How can a small binder grip a surface where acids, arginines and aromatic rings lie side by side? Charged groups need partners or water, while rings and the hydrocarbon stems of long side chains favor close packing. This is the problem posed by a site on a Hyphomicrobiales phage protein, of which the sequence here may be a single domain.

Target: MIEVQRVGEGDPLDFEVVVREGESETRHRVTMSDVKSKQLTAGKHTPERCLEAAFRFLLDREPKESILARFDMSVISRYFPEFEQELPRYLSRL

Starting minibinder: QPRVRFRSPADEIQYLFDRLRFLIENIDEMNSEELTYLIETYPRLVRELRRLGASEEELEEIRRDYIEALRRWASQ

This is the structural model for those sequences.
């Protein structure tokens, strides 16, 4: 289960993401520029949906404990070069 | 949610080596938190590669690249 909450105001956008699996959970602070959000979603989805899709992508590939506790959205492509290519598939399945 | 499925162990081995090579090649751009991610991720991926039957020659080659990359990072 993935919960996304916008925290604070301004640019970059700032979120807390909670990932829960049974009795355990991890919390992540994620930033994303408004421009990057629109680029990643082709303007068709909210930043919150973008983050949910991104975390579903990550959780298919690594345990929640391996996801960085604090990062900007742009970091994902540095660890997973296929991220931007695969993200639309995850957005369509929300 | 479905995890990534591979058509064969060979395809998964290739993906995991590609992940390791990509991370190691980008070490010079990592901050300390990102380096911690690499240090924790490397043994997990190597363990999975061994489980899948990856060649020990390729594993030793990537290990040398990893150690050399860590040395470069430390000298910055």
């Amino acid at each position: 289960m993935i919960e996304v909450q916008r925290v604070g105001e301004g640019d970059p956008l700032d979120f807390e993401v909670v990932v829960r699996e049974g009795e355990s959970e991890t919390r992540h602070r994620v930033t994303m520029s408004d421009v990057k959000s629109k680029q990643l979603t082709a303007g068709k989805h909210t930043p919150e949906r973008c983050l949910e899709a991104a975390f579903r992508f990550l959780l298919d590939r690594e345990p929640k404990e391996s996801i960085l506790a604090r990062f900007d959205m742009s970091v994902i492509s540095r660890y997973f070069p296929e991220f931007e290519q695969e993200l639309p598939r995850y957005l369509s399945r929300l | 949610q479905p995890r990534v499925r591979f058509r064969s162990p060979a395809d998964e081995i290739q993906y995991l080596f590609d992940r390791l090579r990509f991370l190691i090649e980008n070490i010079d751009e990592m901050n300390s938190e990102e380096l911690t991610y690499l240090i924790e991720t490397y043994p997990r991926l190597v363990r999975e590669l061994r489980r899948l039957g990856a060649s020990e020659e390729e594993l030793e080659e990537i290990r040398r690249d990893y150690i050399e990359a860590l040395r470069r990072w430390a000298s910055q």

Every structure and change in binding below is a prediction, not a measurement. Mutations are always in the binder, and each mutant is compared with the parent, the best design so far.

Problem. Before R19K, L23D and R44Q go on the order sheet together, are they predicted to hurt binding?

Solution. Yes, severely, and the mutant has no reliable pose. In the parent's first helix, R19 rests on target F80 and L23 on target Y79, while R44 in the second helix only grazes the site. Putting an aspartate against an aromatic ring is plausibly costly, but the mutations cannot be judged separately.

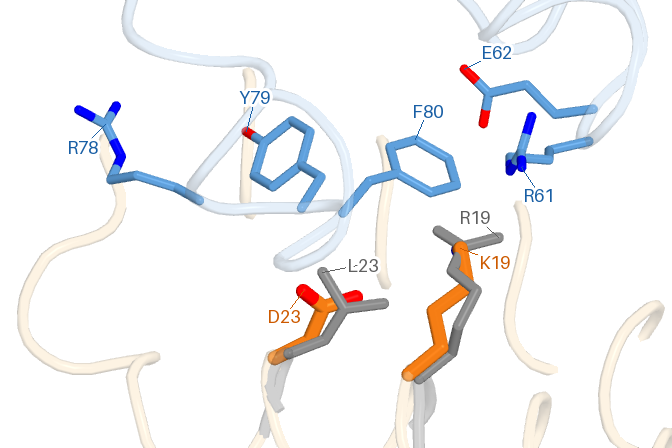
R19K and L23D overlaid on the parent's pose near target Y79 and F80, with old side chains gray, new ones orange and target residues blue. Each close-up shows one of several predicted models, with close polar atoms joined by dashes; the text counts only contacts that most of the models share.

Problem. Do Y15E, R19L and Y37R together improve complementarity at the interface?

Solution. No, predicted binding worsens greatly, leaving the binder's position uncertain. Y15, in the first helix, hydrogen-bonds to target E82. Y37, in the second, hydrogen-bonds to target E62 and packs against target E62, S66 and Y79. Both rings disappear along with R19, so several contacts are at risk at once.

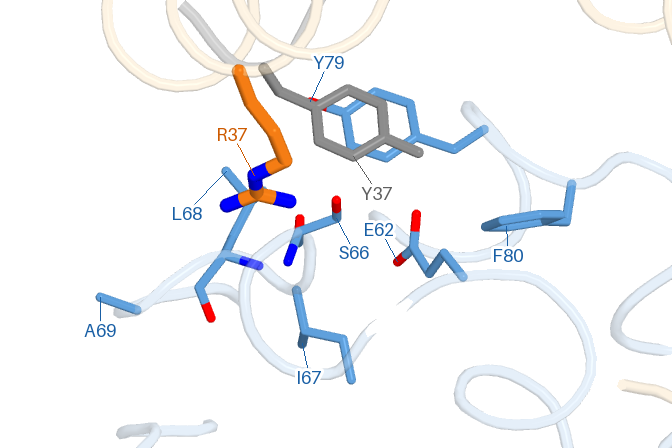
Y37R overlaid on the parent's pose near target E62, S66 and Y79.

Problem. Is P2K with Y15V bad news for binding?

Solution. Yes, the prediction is very bad news, with no dependable pose. P2, in the N-terminal loop, merely brushes target D60. Y15V is the likelier cause, since valine is short and cannot hydrogen-bond to target E82 through its side chain.

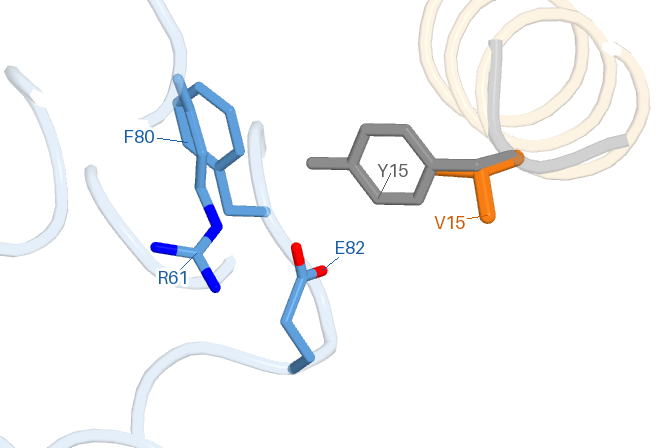
Y15V overlaid on the parent's pose near target R61, F80 and E82.

Problem. Say we engineer in L23Y and E33K. Gain, loss or no real change?

Solution. A large predicted loss, with no clear docking position. Tyrosine may fit poorly where L23 meets target Y79. Alternatively, reversing the charge of E33, which skims target L68 and R70 from the second helix, may bring repulsion from that arginine.

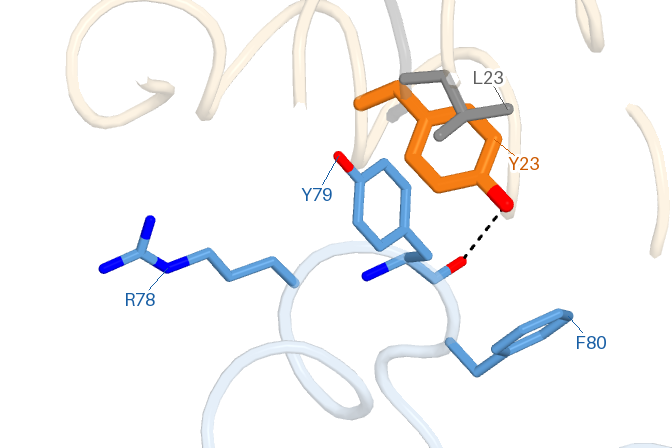
L23Y beside target R78, Y79 and F80.

Problem. Does the mutant with P2V, R3T and Y15K hold the target more tightly?

Solution. Seemingly not; its predicted grip loosens sharply and its placement is unreliable. P2 and R3 lie only lightly against target D60. Lysine at 15 could in principle pair with target E82, but here an opposite charge does not make up for what is removed.

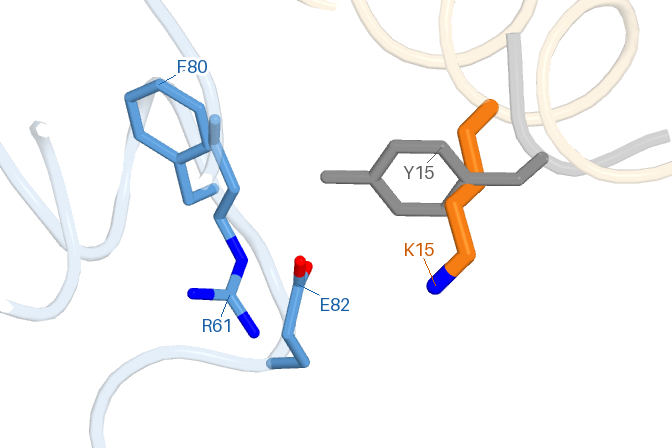
Y15K beside target R61, F80 and E82.

Problem. Describe how the Y37D mutant binds compared with the parent.

Solution. It is predicted to bind far more weakly, without a settled pose. This lone mutation shows that position 37 matters. Aspartate probably falls short of target S66 and Y79, and it replaces a hydrogen-bond donor with a negative charge near target E62.

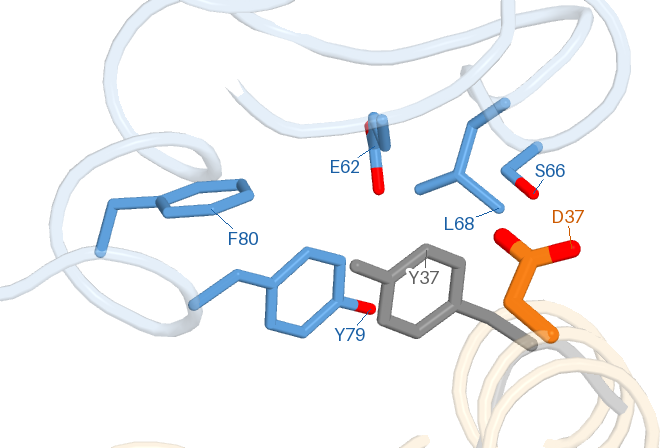
Y37D overlaid on the parent's pose near target E62, S66 and Y79.

Problem. Before we order Q1T with Y15H, should we expect binding to suffer?

Solution. Yes, heavily, and no trustworthy complex emerges. Q1, at the tip of the chain, has no lasting contact, which points toward Y15H. Histidine is aromatic and can donate a hydrogen bond, but it may lack the reach to meet target E82.

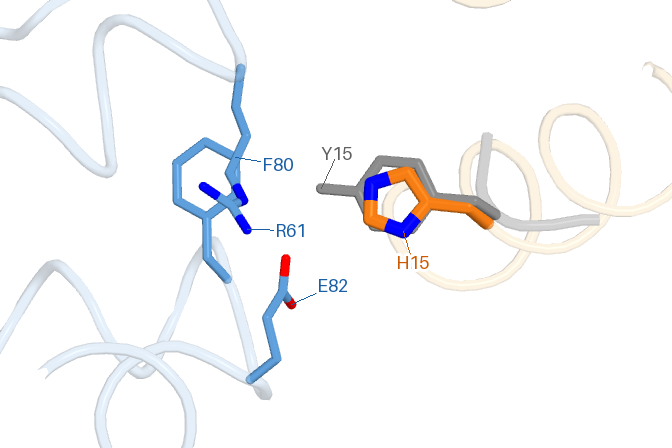
Y15H beside target R61, F80 and E82.

Problem. Do E29Y and Y37R make for a better fit?

Solution. No, modelled binding is much worse and the pose is in doubt. E29, late in the first helix, only grazes target R78. Arginine at 37 might seem a natural partner for target E62, yet both mutants carrying it fare badly, perhaps because a flexible chain cannot pack like the ring.

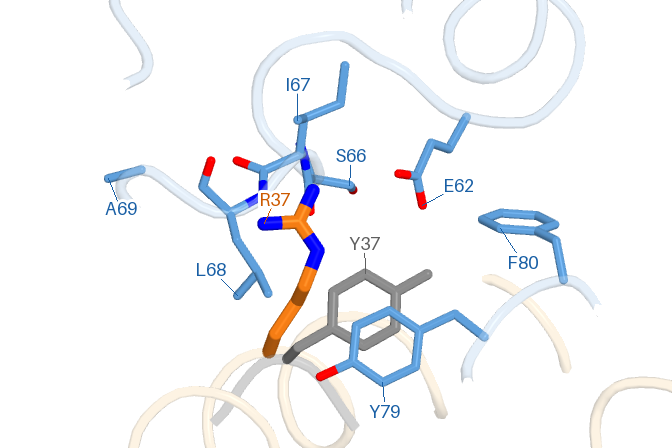
Y37R overlaid on the parent's pose near target E62, L68 and Y79.

Problem. May I ask whether Y15M is bad news for binding?

Solution. It is, and by a wide predicted margin, with no convincing pose. Here position 15 is tested alone. Methionine offers hydrophobic bulk but neither a ring nor a hydroxyl for target E82. Together with the other replacements, this suggests a need for tyrosine's particular shape and donor group.

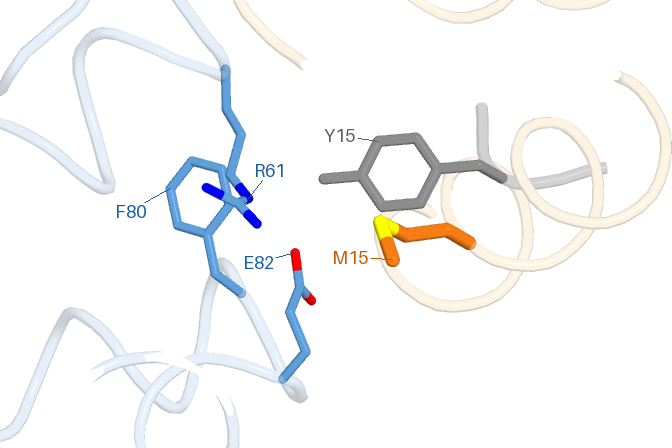
Y15M beside target R61, F80 and E82.

Problem. Suppose we introduce Q1H and Y37F. Gain, loss or no real change?

Solution. The computed loss is large, and the binder cannot be placed reliably. Phenylalanine keeps the ring but lacks the hydroxyl that bonds to target E62. Since Q1 makes no stable contact, that hydroxyl looks important, although Y37F is not tested alone.

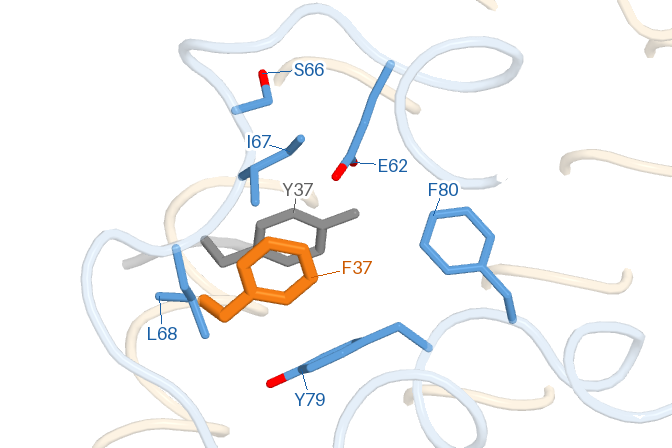
Y37F beside target E62, S66 and Y79.

Problem. Does the V4L mutant hold on more tightly?

Solution. Seemingly yes; predicted binding improves. V4, in the N-terminal loop, packs against target D60 and R61. Leucine keeps that packing and adds a backbone-to-backbone hydrogen bond with target D60, perhaps because its longer side chain lets the loop settle differently. Binder Y15 gains a hydrogen bond to target R61, while binder Y37 loses its packing on target E62 and S66. This mutant becomes the parent.

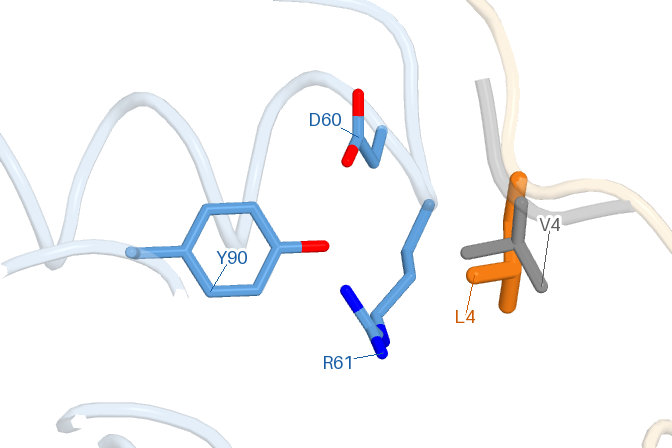
V4L beside target D60 and R61.

Problem. How does the mutant with D18R, N26F and R44K compare with the parent?

Solution. It is predicted to bind more tightly. In the first helix, D18 has no persistent contact, whereas R18 reaches target P81. N26 only brushes target R78, whereas F26 packs against it. The salt bridge to target E62 and packing on target P63 that R44 makes in this parent are lost, and K44 just grazes target S66.

Elsewhere, binder R19 gains a hydrogen bond to the backbone of target Y79, while binder L4 stops packing on target D60 and binder Y15 loses its bond to target R61. The new contacts may outweigh these losses, but no mutation can be credited alone. All three are carried forward.

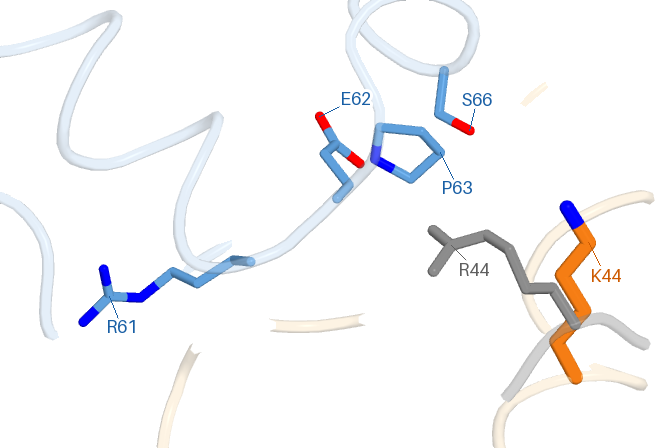
R44K beside target E62, P63 and S66.

Problem. Before P2S and F22T are ordered, does the prediction say they hurt binding?

Solution. No, they help. Serine at 2, like proline, barely meets target D60 and R61. In the first helix, F22 of this parent packs on target P81, and the smaller T22 packs on both target R78 and P81, perhaps allowing a closer approach. However, binder L4 loses its backbone bond to target D60, and the contacts do not fully explain the gain. Both mutations join the parent.

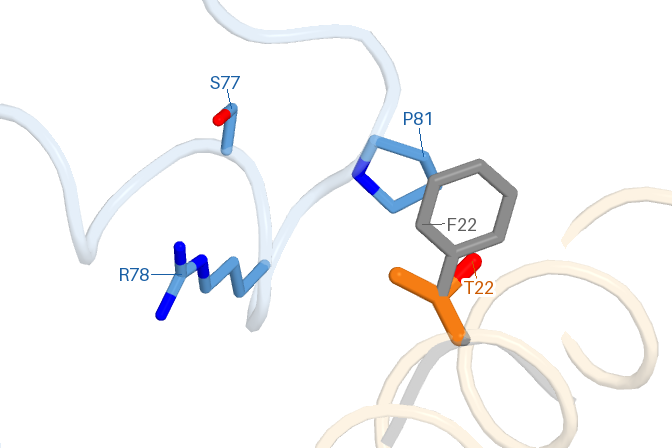
F22T beside target S77, R78 and P81.

Problem. Do R3E, Y15K and F26N improve complementarity?

Solution. No, predicted binding deteriorates badly and the pose becomes uncertain. In this parent, R3 has a salt bridge and a backbone hydrogen bond with target D60, so glutamate would set acid against acid. Y15K again removes the tyrosine at target E82, and F26N takes a ring away from target R78 and Y79. Any of these could contribute.

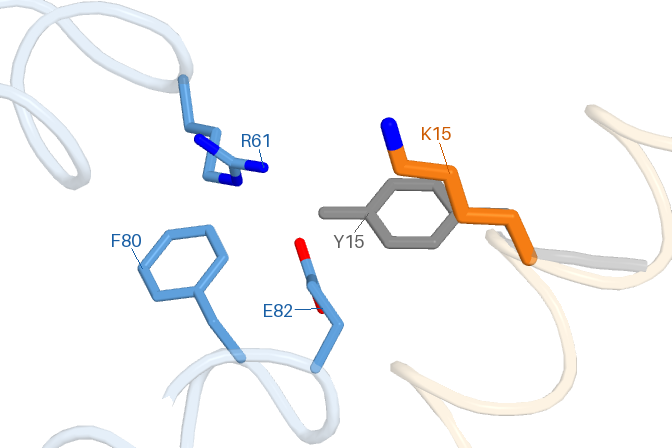
Y15K overlaid on the parent's pose near target R61, F80 and E82.

Problem. Would E34Q with L35R be bad news for binding?

Solution. Yes, the modelled setback is large, with no credible pose. In the second helix, E34 packs on target L68 and Y79, while L35 makes no regular contact. Glutamine is similar in size to glutamate, so the lost charge may matter, or arginine at 35 may disturb the binder's fold. The contacts do not settle it.

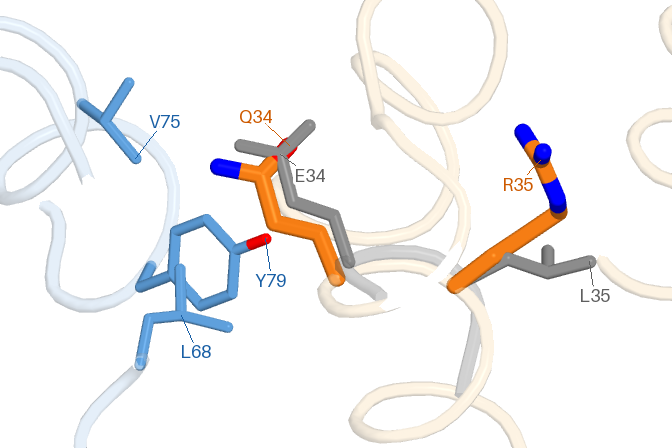
E34Q and L35R overlaid on the parent's pose near target L68, V75 and Y79.

Problem. Say we combine F26Y, E33A and E34Q. Gain, loss or no real change?

Solution. A steep predicted loss, again without a secure pose. E33 in this parent packs on target L68 and hydrogen-bonds to the backbone of target A69, a bond that an alanine side chain cannot make. F26Y adds a hydroxyl near target R78 and Y79. E34Q recurs, which raises suspicion without isolating its effect.

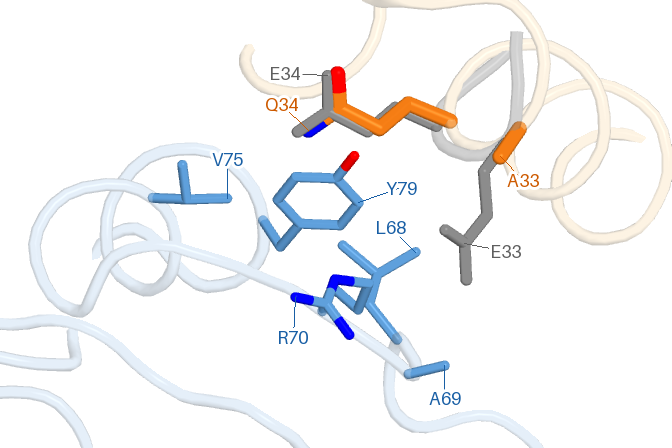
E34Q and E33A overlaid on the parent's pose near target L68, A69 and Y79.

Problem. Does the mutant with L23M and M30F grip the target more tightly?

Solution. Seemingly yes; its predicted grip strengthens. M23 keeps leucine's packing on target Y79 and adds a backbone hydrogen bond with target R78. A flexible nonpolar chain may fit here better than the aspartate or tyrosine tried earlier. In the loop between the helices, M30 only skims target Y79, whereas F30 packs on target R78 and Y79.

Binder E29 now packs on target R78 as well. Binder E34 trades its packing on target L68 and Y79 for packing on target V75 and a hydrogen bond, involving backbone, to target Y79. The two mutations share the credit, and both are kept.

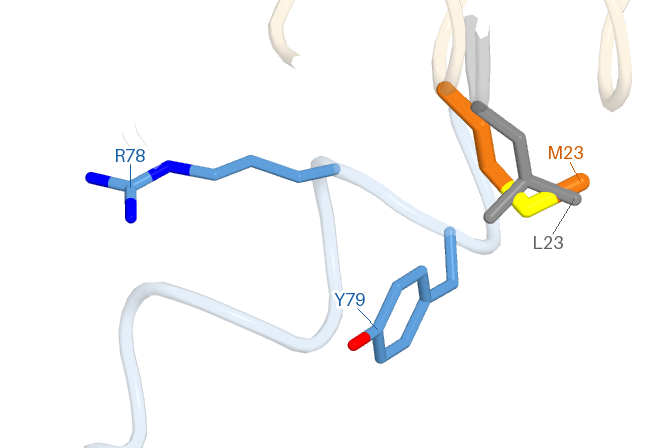
L23M beside target R78 and Y79.

This mutant is the best design overall. It carries P2S, V4L, D18R, F22T, L23M, N26F, M30F and R44K, has a confidently modelled interface, and is predicted to bind far better than the start.

Final design: QSRLRFRSPADEIQYLFRRLRTMIEFIDEFNSEELTYLIETYPKLVRELRRLGASEEELEEIRRDYIEALRRWASQ

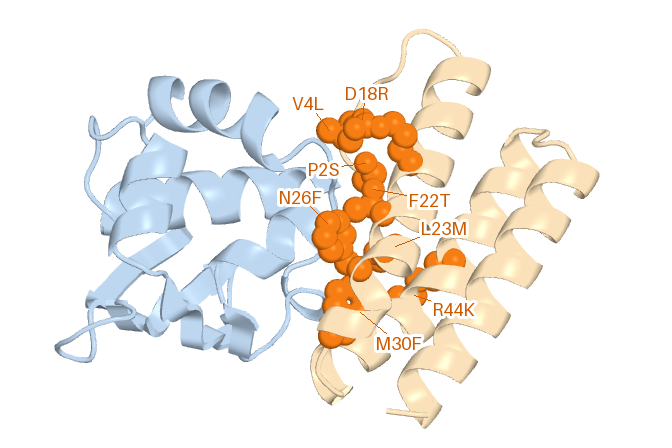
The whole final complex, with the target pale blue, the binder pale orange and side chains that differ from the start as orange spheres.

What does this target want from a binder? The predictions favor tyrosines at binder positions 15 and 37, hydrogen-bonding to target E82 and E62. They also favor close packing over target R78 to P81: phenylalanines at 26 and 30, methionine at 23, a compact threonine at 22, and long arginines at 18 and 19. Most of these arrive in groups, so their individual worth is less certain. Around that core, binder E29 forms a salt bridge with target R78, binder E34 meets target V75 and Y79, and binder R3 and L4 lie along target D60 and R61.

The predictions argue most clearly against replacing either tyrosine, even with a residue whose charge complements the nearby acid. More tentatively, they discourage aspartate or tyrosine at 23, an acid at 3, and changes to the glutamates at 33 and 34.